The target is a ParB/Sulfiredoxin domain-containing protein from a viral metagenome, possibly just one domain of it. Its site combines a strand edge, a helix face and neighboring loops, and the binder is a 64-residue minibinder built from strands. All structures here are computed, so every effect on binding is a prediction rather than a measurement.

Target sequence: MKKEQYKDLGTYYVDWLGEERPLIDLLIDDIYCKHESDYSKYHNNYRNQLIDLLYNTENKRFLIERERNNRLVEILKETGKLYPIAIFDYDKGFMCVDGHHRIMAHLTLKYDYIPAIIYNDCHEAGLAKANAINTDYYKDLMEIDKQIHKEN

Starting binder: EDDFRYYFFEIDDKEIHIFKSKDLTLIIIIDRDGNATVIVIDKNGKQTITIKDKNGTITTFERR

Co-folded model of the target and the binder:
Amino acid sequence: MKKEQYKDLGTYYVDWLGEERPLIDLLIDDIYCKHESDYSKYHNNYRNQLIDLLYNTENKRFLIERERNNRLVEILKETGKLYPIAIFDYDKGFMCVDGHHRIMAHLTLKYDYIPAIIYNDCHEAGLAKANAINTDYYKDLMEIDKQIHKEN
Amino acid sequence: EDDFRYYFFEIDDKEIHIFKSKDLTLIIIIDRDGNATVIVIDKNGKQTITIKDKNGTITTFERR
């Protein structure tokens, strides 16, 4: 495992926990990836997942995912950062529970590293996903999804 | 296999995220209203279930 390829950024105060967790700048190539979905083939590499996201024309779901990526890329360009991804330490590497779209946006802009908060276990990382959903932001993405489905 | 695998599906306008290894399963269900359910099933079958509604109210309980 190549966990040593990250930079310590200190800690992040997690308000819904009332506690701090480690914050790191994590090499994206070191984030554990074994992904499947109902619209995408199996990927064991985020960079290959990005190729599908950007260029797949066979499944209309990629239109929605591509538009979500474009929105996040715009934010990342404008601010220089996105909310850190939620990871936990799995024996064979870090596993990302929340932030797969943020990983894609970073890779789209050719970043090698992404900020990540290390949670104590998978349950806590799962709660991070439940709590980190920006309701207005998530609703915007869902409206984009609906519009794309209507036009197709 | 020892490794976690991530599976994603959409069913009835809900996003379902499953992270599964031989010892542990994490399931996260998110609906379009912003409600979320987080389920962890350990190797002994014990379930820890957390429900976060759209207003931010959180309830956690255990089941065997």

Each mutant is made from, and compared with, the best design so far. Swapped residues belong to the binder, and the residues they touch belong to the target.

Q: Binder Ile28 rests against Gly126 and Lys129 on the target helix. What does I28Y do?

A: Predicted binding is much weaker, and the model finds no reliable placement for the binder. Glycine lets a partner sit very close to the helix, probably too close to fit a tyrosine ring.

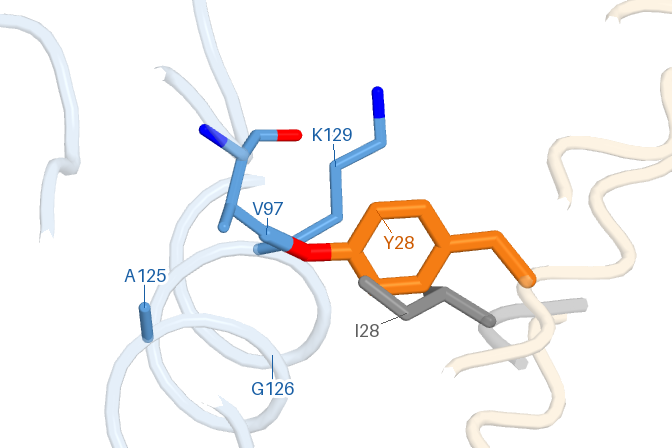
I28Y near target Gly126 and Lys129, with the old side chain gray, the new one orange and target residues blue. Each close-up shows one of several predicted models, with close polar atoms joined by dashes; the description keeps to bonds found in a majority of the models.

Q: Arg5 lies against the like-charged Lys34, Phe9 against Asp38, Leu24 against Cys122, and Leu26 against Val97, Cys122 and Gly126. How does R5E/F9D/L24Y/L26I fare?

A: It is predicted to be severely damaging, with no dependable pose. Reshaping the leucines may spoil the packing, and Asp9 could repel target Asp38, but the causes cannot be separated.

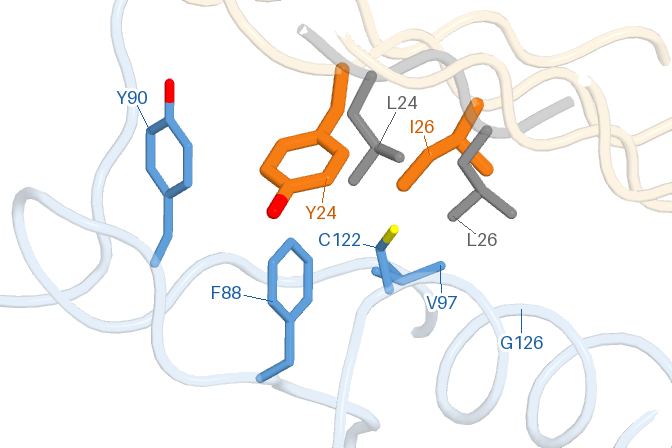
L26I and L24Y near target Phe88, Val97, Cys122 and Gly126.

Q: Asp2's backbone hydrogen-bonds to Tyr90, Asp3 forms salt bridges with Lys34 and Lys92, Tyr6 pairs with the target strand, and Arg32 grazes Met142. What follows from D2E/D3F/Y6F/R32S?

A: The mutant is far less likely to bind, by the model, and its position is uncertain. Phenylalanine cannot make Asp3's salt bridges, which is one possible cause.

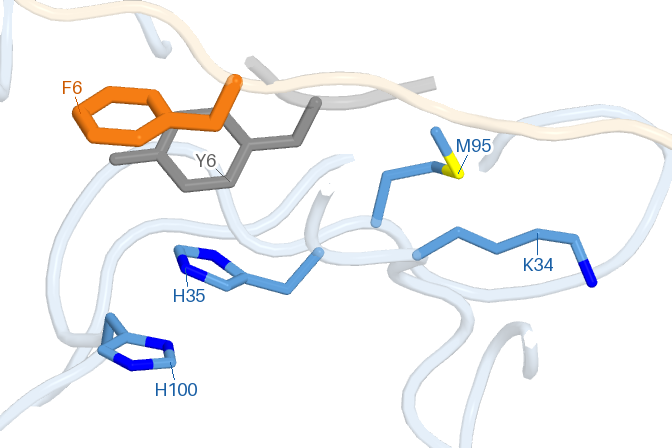
Y6F near target Lys34, His35, Met95 and His100.

Q: Ser21 only brushes Tyr90 in a target loop. What happens with S21R?

A: Predicted binding is stronger, and the swap is kept. Arg21 forms a salt bridge with target Asp91, which likely explains the gain: arginine has both the reach and the charge that serine lacks. Binder Asp3 also gains a hydrogen bond to Tyr90, while losing its salt bridge with Lys34.

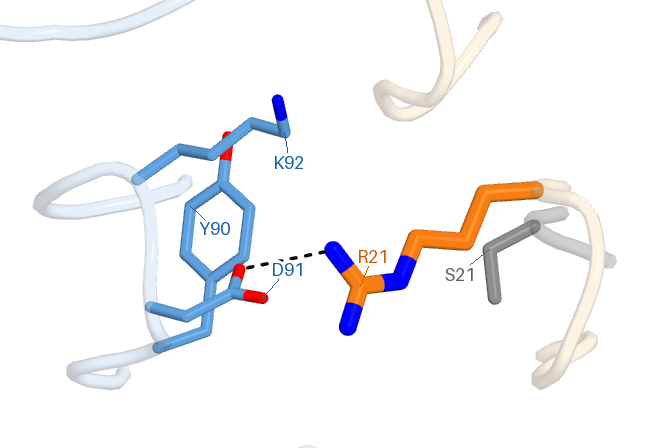
S21R beside target Tyr90, Asp91 and Lys92.

Q: Asp2 now skims Lys92, and Lys52 lies on Ala130 and Asn131. What is the effect of D2T/K52R?

A: The pair is predicted to bind far more weakly. No credible pose emerges, so there are no contacts to show which swap is responsible.

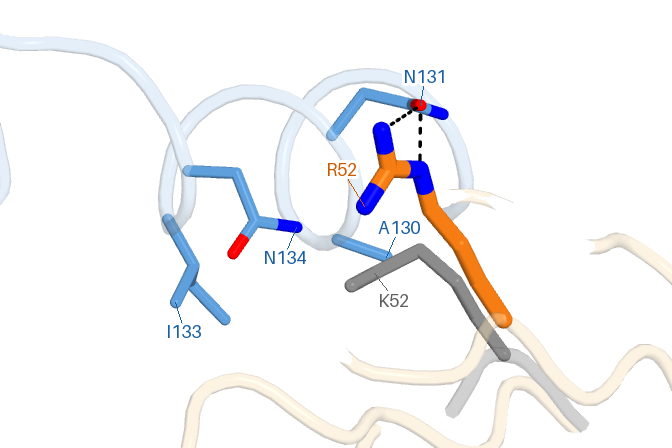
K52R near target Ala130, Asn131 and Asn134.

Q: Asp2 skims Lys92, Tyr6 pairs with the backbone of Lys34 and Glu36, Tyr7 leans on Glu36, and His17 meets Lys129. How does D2E/Y6F/Y7F/H17F compare?

A: Predicted binding is much weaker. Phe6 and Phe17 preserve the old contacts, while Phe7 loosens from Glu36 and Glu2 has no stable partner. These modest shifts do not explain so large a drop.

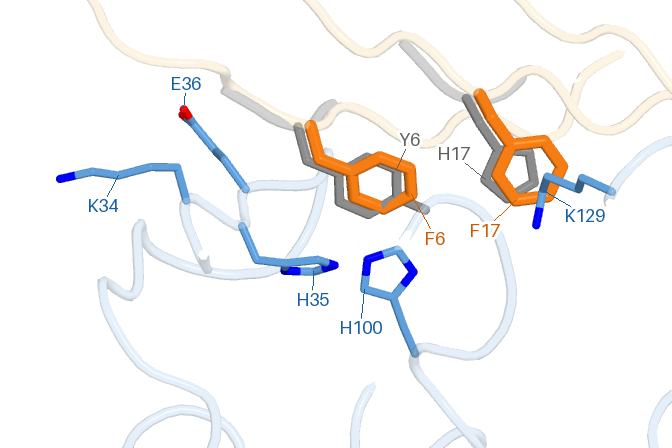
Y6F and H17F with target Lys34, His35, Glu36, His100 and Lys129.

Q: Phe4 nestles among Phe88, Tyr90 and Met95, and His17 lies against Lys129. What does F4W/H17D do?

A: It is predicted to be advantageous, and both swaps carry forward. Trp4 keeps those neighbors and also packs against Tyr32 and Cys122, while Asp17 forms a salt bridge with Lys129. Fuller coverage of a hydrophobic patch and a matched charge could each contribute.

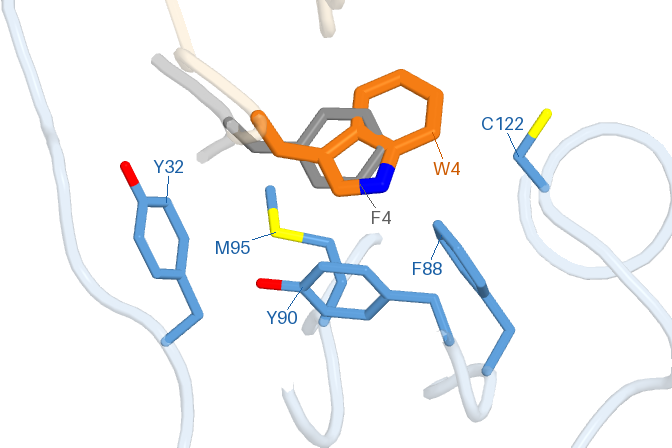
F4W among target Tyr32, Phe88, Tyr90, Met95 and Cys122.

Q: Arg5 sits near Lys34, Tyr6 touches His35 and His100, Thr50 contacts His123 and Leu127, and Asn55 has no regular partner. What comes of R5H/Y6E/T50S/N55D?

A: This mutant is predicted to bind more tightly and becomes the best design so far. His5 rests on Lys34, Glu6 keeps the backbone pairing, Ser50 retains a hydrogen bond to His123, and Asp55 stays clear of the target. Less repulsion from Lys34 may help, though no swap is isolated.

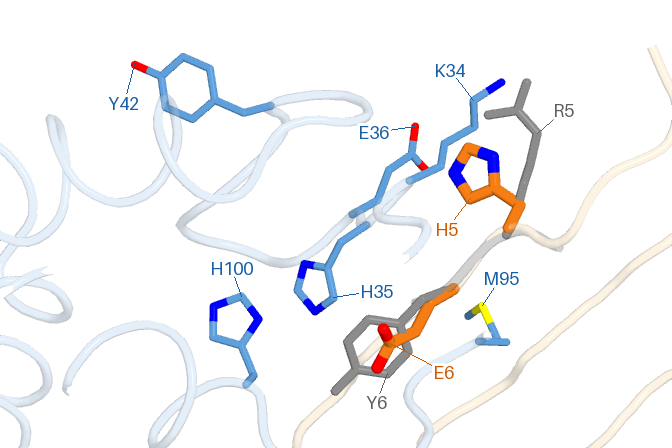
Y6E and R5H along target Lys34, His35 and Glu36.

Q: Asp3 hydrogen-bonds to Tyr90, Trp4 covers the patch around Phe88, Glu6 pairs with the target strand, and Arg21 reaches Asp91. How does D3E/W4F/E6Y/R21S fare?

A: Predicted binding is far weaker. Glu3 shifts to Lys34, Phe4 holds only Tyr90 and Met95, and Tyr6 lacks the backbone bond to Lys34. Ser21 hydrogen-bonds to Tyr90, but the salt bridge is gone. Several anchors probably loosen together.

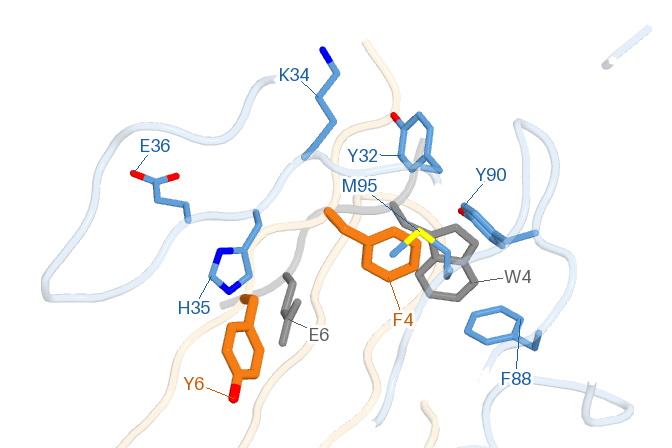
W4F and E6Y near target Lys34, Glu36, Phe88, Tyr90 and Met95.

Q: Asp3 touches Tyr32, Tyr90 and Lys92, while Arg21 contacts Tyr90 and Asp91. What happens with D3Y/R21H?

A: The mutant is less likely to bind, by the model. Tyr3 keeps only Tyr32, and His21 only Tyr90. Ring packing seems a poor substitute for the lost hydrogen bond and salt bridge.

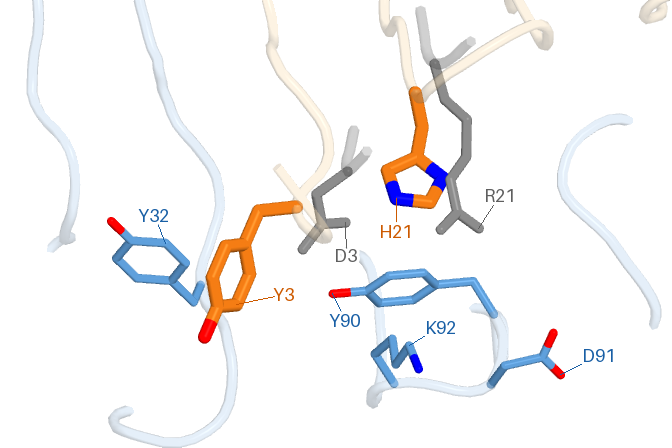
D3Y and R21H near target Tyr32, Tyr90, Asp91 and Lys92.

Q: Asp17 and Arg21 form salt bridges with Lys129 and Asp91, Gly34 grazes Ile133, and Ile58 lies on Leu127. What does D17N/R21V/G34K/I58V do?

A: It is predicted to be highly damaging. Neutral Asn17 and Val21 still touch the target but make no salt bridges, and the shorter Val58 scarcely reaches Leu127. The binder's new Lys34 meets Ile133 and Met142, apparently without compensating.

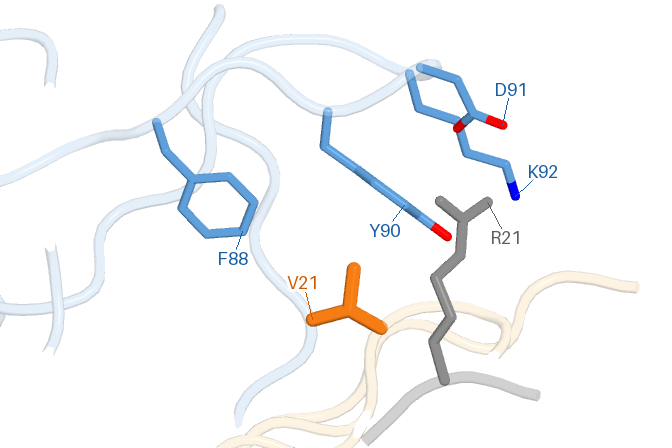
R21V beside target Phe88, Tyr90, Asp91 and Lys92.

Q: Lys52 still lies on Ala130 and Asn131. What is the effect of K52R alone?

A: Predicted binding is essentially unchanged, and the swap is not kept. Arg52 adds hydrogen bonds to Asn131 and Asn134, which may merely replace bonds to water. The earlier D2T/K52R result therefore points toward D2T, although the surrounding design has since changed.

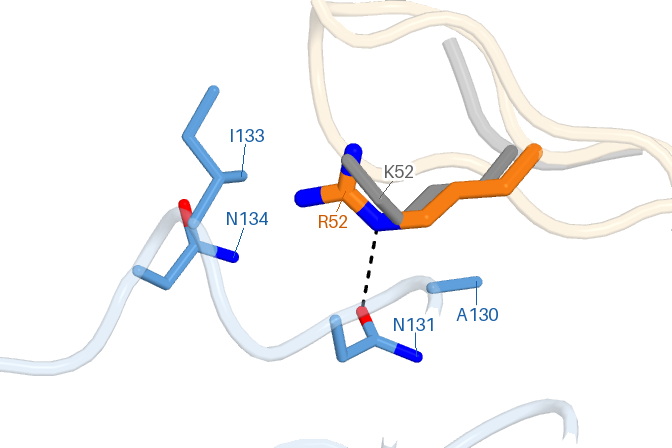
K52R with target Ala130, Asn131, Ile133 and Asn134.

Q: Val38 sits against Gly126 and Leu127. What follows from V38E?

A: The mutant is predicted to bind much more weakly, and the model cannot place it with confidence. Glutamate would likely bury a charge against a nonpolar stretch of helix, with nothing to balance it.

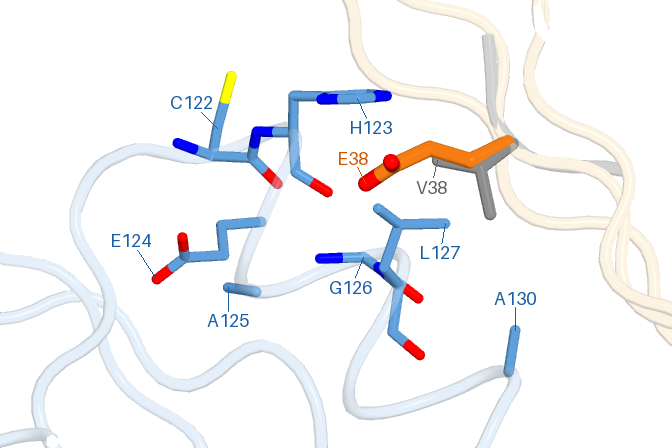
V38E laid onto the earlier design's pose, near target His123, Gly126 and Leu127.

Q: Tyr7 leans on Glu36, and Gly34 grazes Ile133. How does Y7R/G34L compare?

A: Predicted binding is weaker. Arg7 hardly touches Glu36 despite their opposite charges, while Leu34 settles against Ile133. Binder Asp2 and Asp3 lose hydrogen bonds to Lys92 and Tyr90, so a shifted terminal loop may account for the decline.

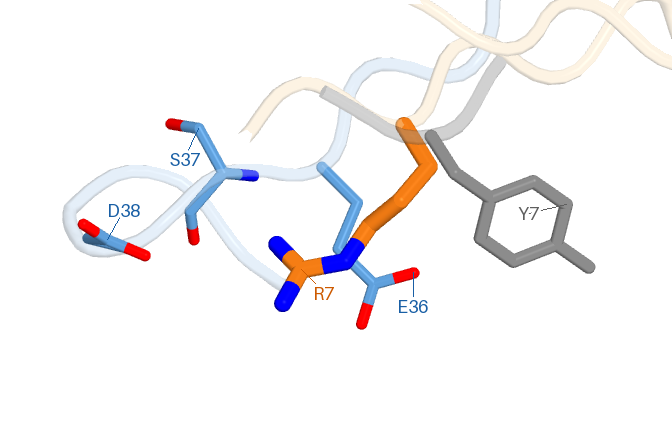
Y7R beside target Glu36, Ser37 and Asp38.

Q: Arg32 brushes Met142, and Val40 rests on Cys122 and His123. What comes of R32W/V40E?

A: It is predicted to be tolerated, with no clear gain, and is not carried forward. Trp32 lies against Met142, while Glu40 keeps valine's contacts and hydrogen-bonds to His123. That polar partner may be why glutamate fits here better than at position 38.

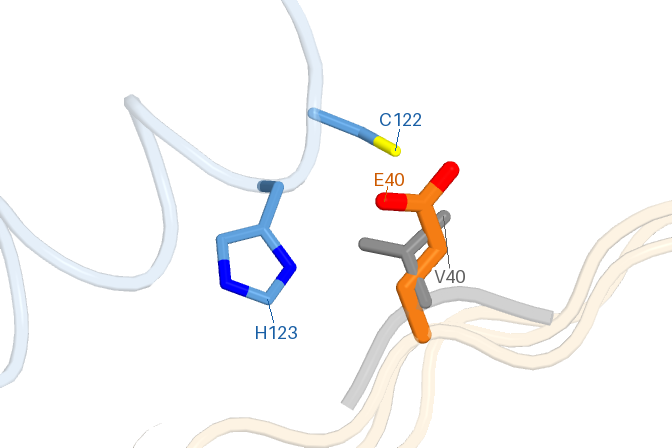
V40E against target Cys122 and His123.

Q: Glu1 skims Lys92, Asp17 and Ile30 contact Lys129, and Arg21 pairs with Asp91. What does E1L/D17N/R21K/I30L do?

A: It is predicted to bind more weakly. Leu30 adds Ala130, but Asn17 only grazes Lys129, and Leu1 and Lys21 make no lasting contact. The two lost salt bridges are a plausible cause, and a positive charge alone seems insufficient at position 21.

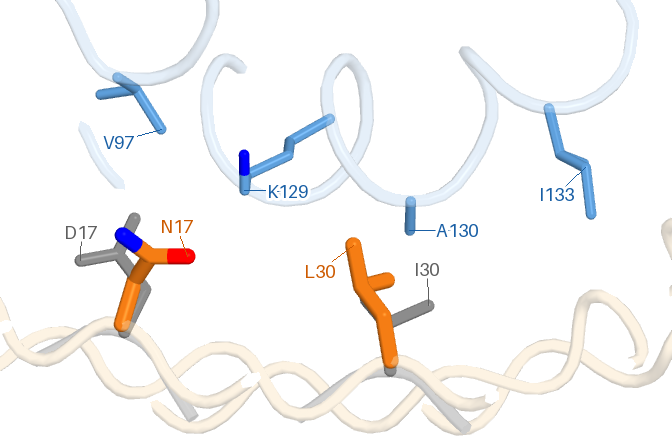
I30L and D17N near target Lys129, Ala130 and Ile133.

The best design overall is the one reached with R5H/Y6E/T50S/N55D, which also carries S21R and F4W/H17D. Its predicted binding is much stronger than the starting binder's, and its modeled interface is confident.

Final binder: EDDWHEYFFEIDDKEIDIFKRKDLTLIIIIDRDGNATVIVIDKNGKQTISIKDKDGTITTFERR

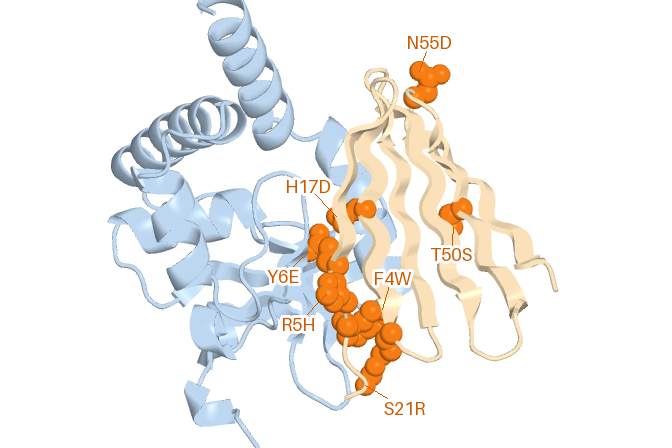
The whole final complex, with the target pale blue, the binder pale orange and side chains that differ from the start as orange spheres.

The predictions favor a binder that extends the target's sheet, with positions 6 and 8 hydrogen-bonding to the backbone of Lys34 and Glu36, a role open to varied side chains. Beside this, they favor a large aromatic at position 4 over target Phe88, Tyr90 and Met95. Against the helix, they favor compact nonpolar residues: binder Leu24, Leu26, Ile28 and Val38.

Around that core, the favored polar contacts are binder Arg21 with target Asp91, Asp17 with Lys129, and Asp3 with Tyr90. Of these, only Arg21's benefit is shown by a single swap. Positions 32, 40 and 52 appear more permissive, though extra contacts there bring no predicted gain. The predictions argue against a bulky ring at 28 or a negative charge at 38, both facing target Gly126, and against combinations that give up the salt bridges or pull the binder's terminal loop away from Tyr90.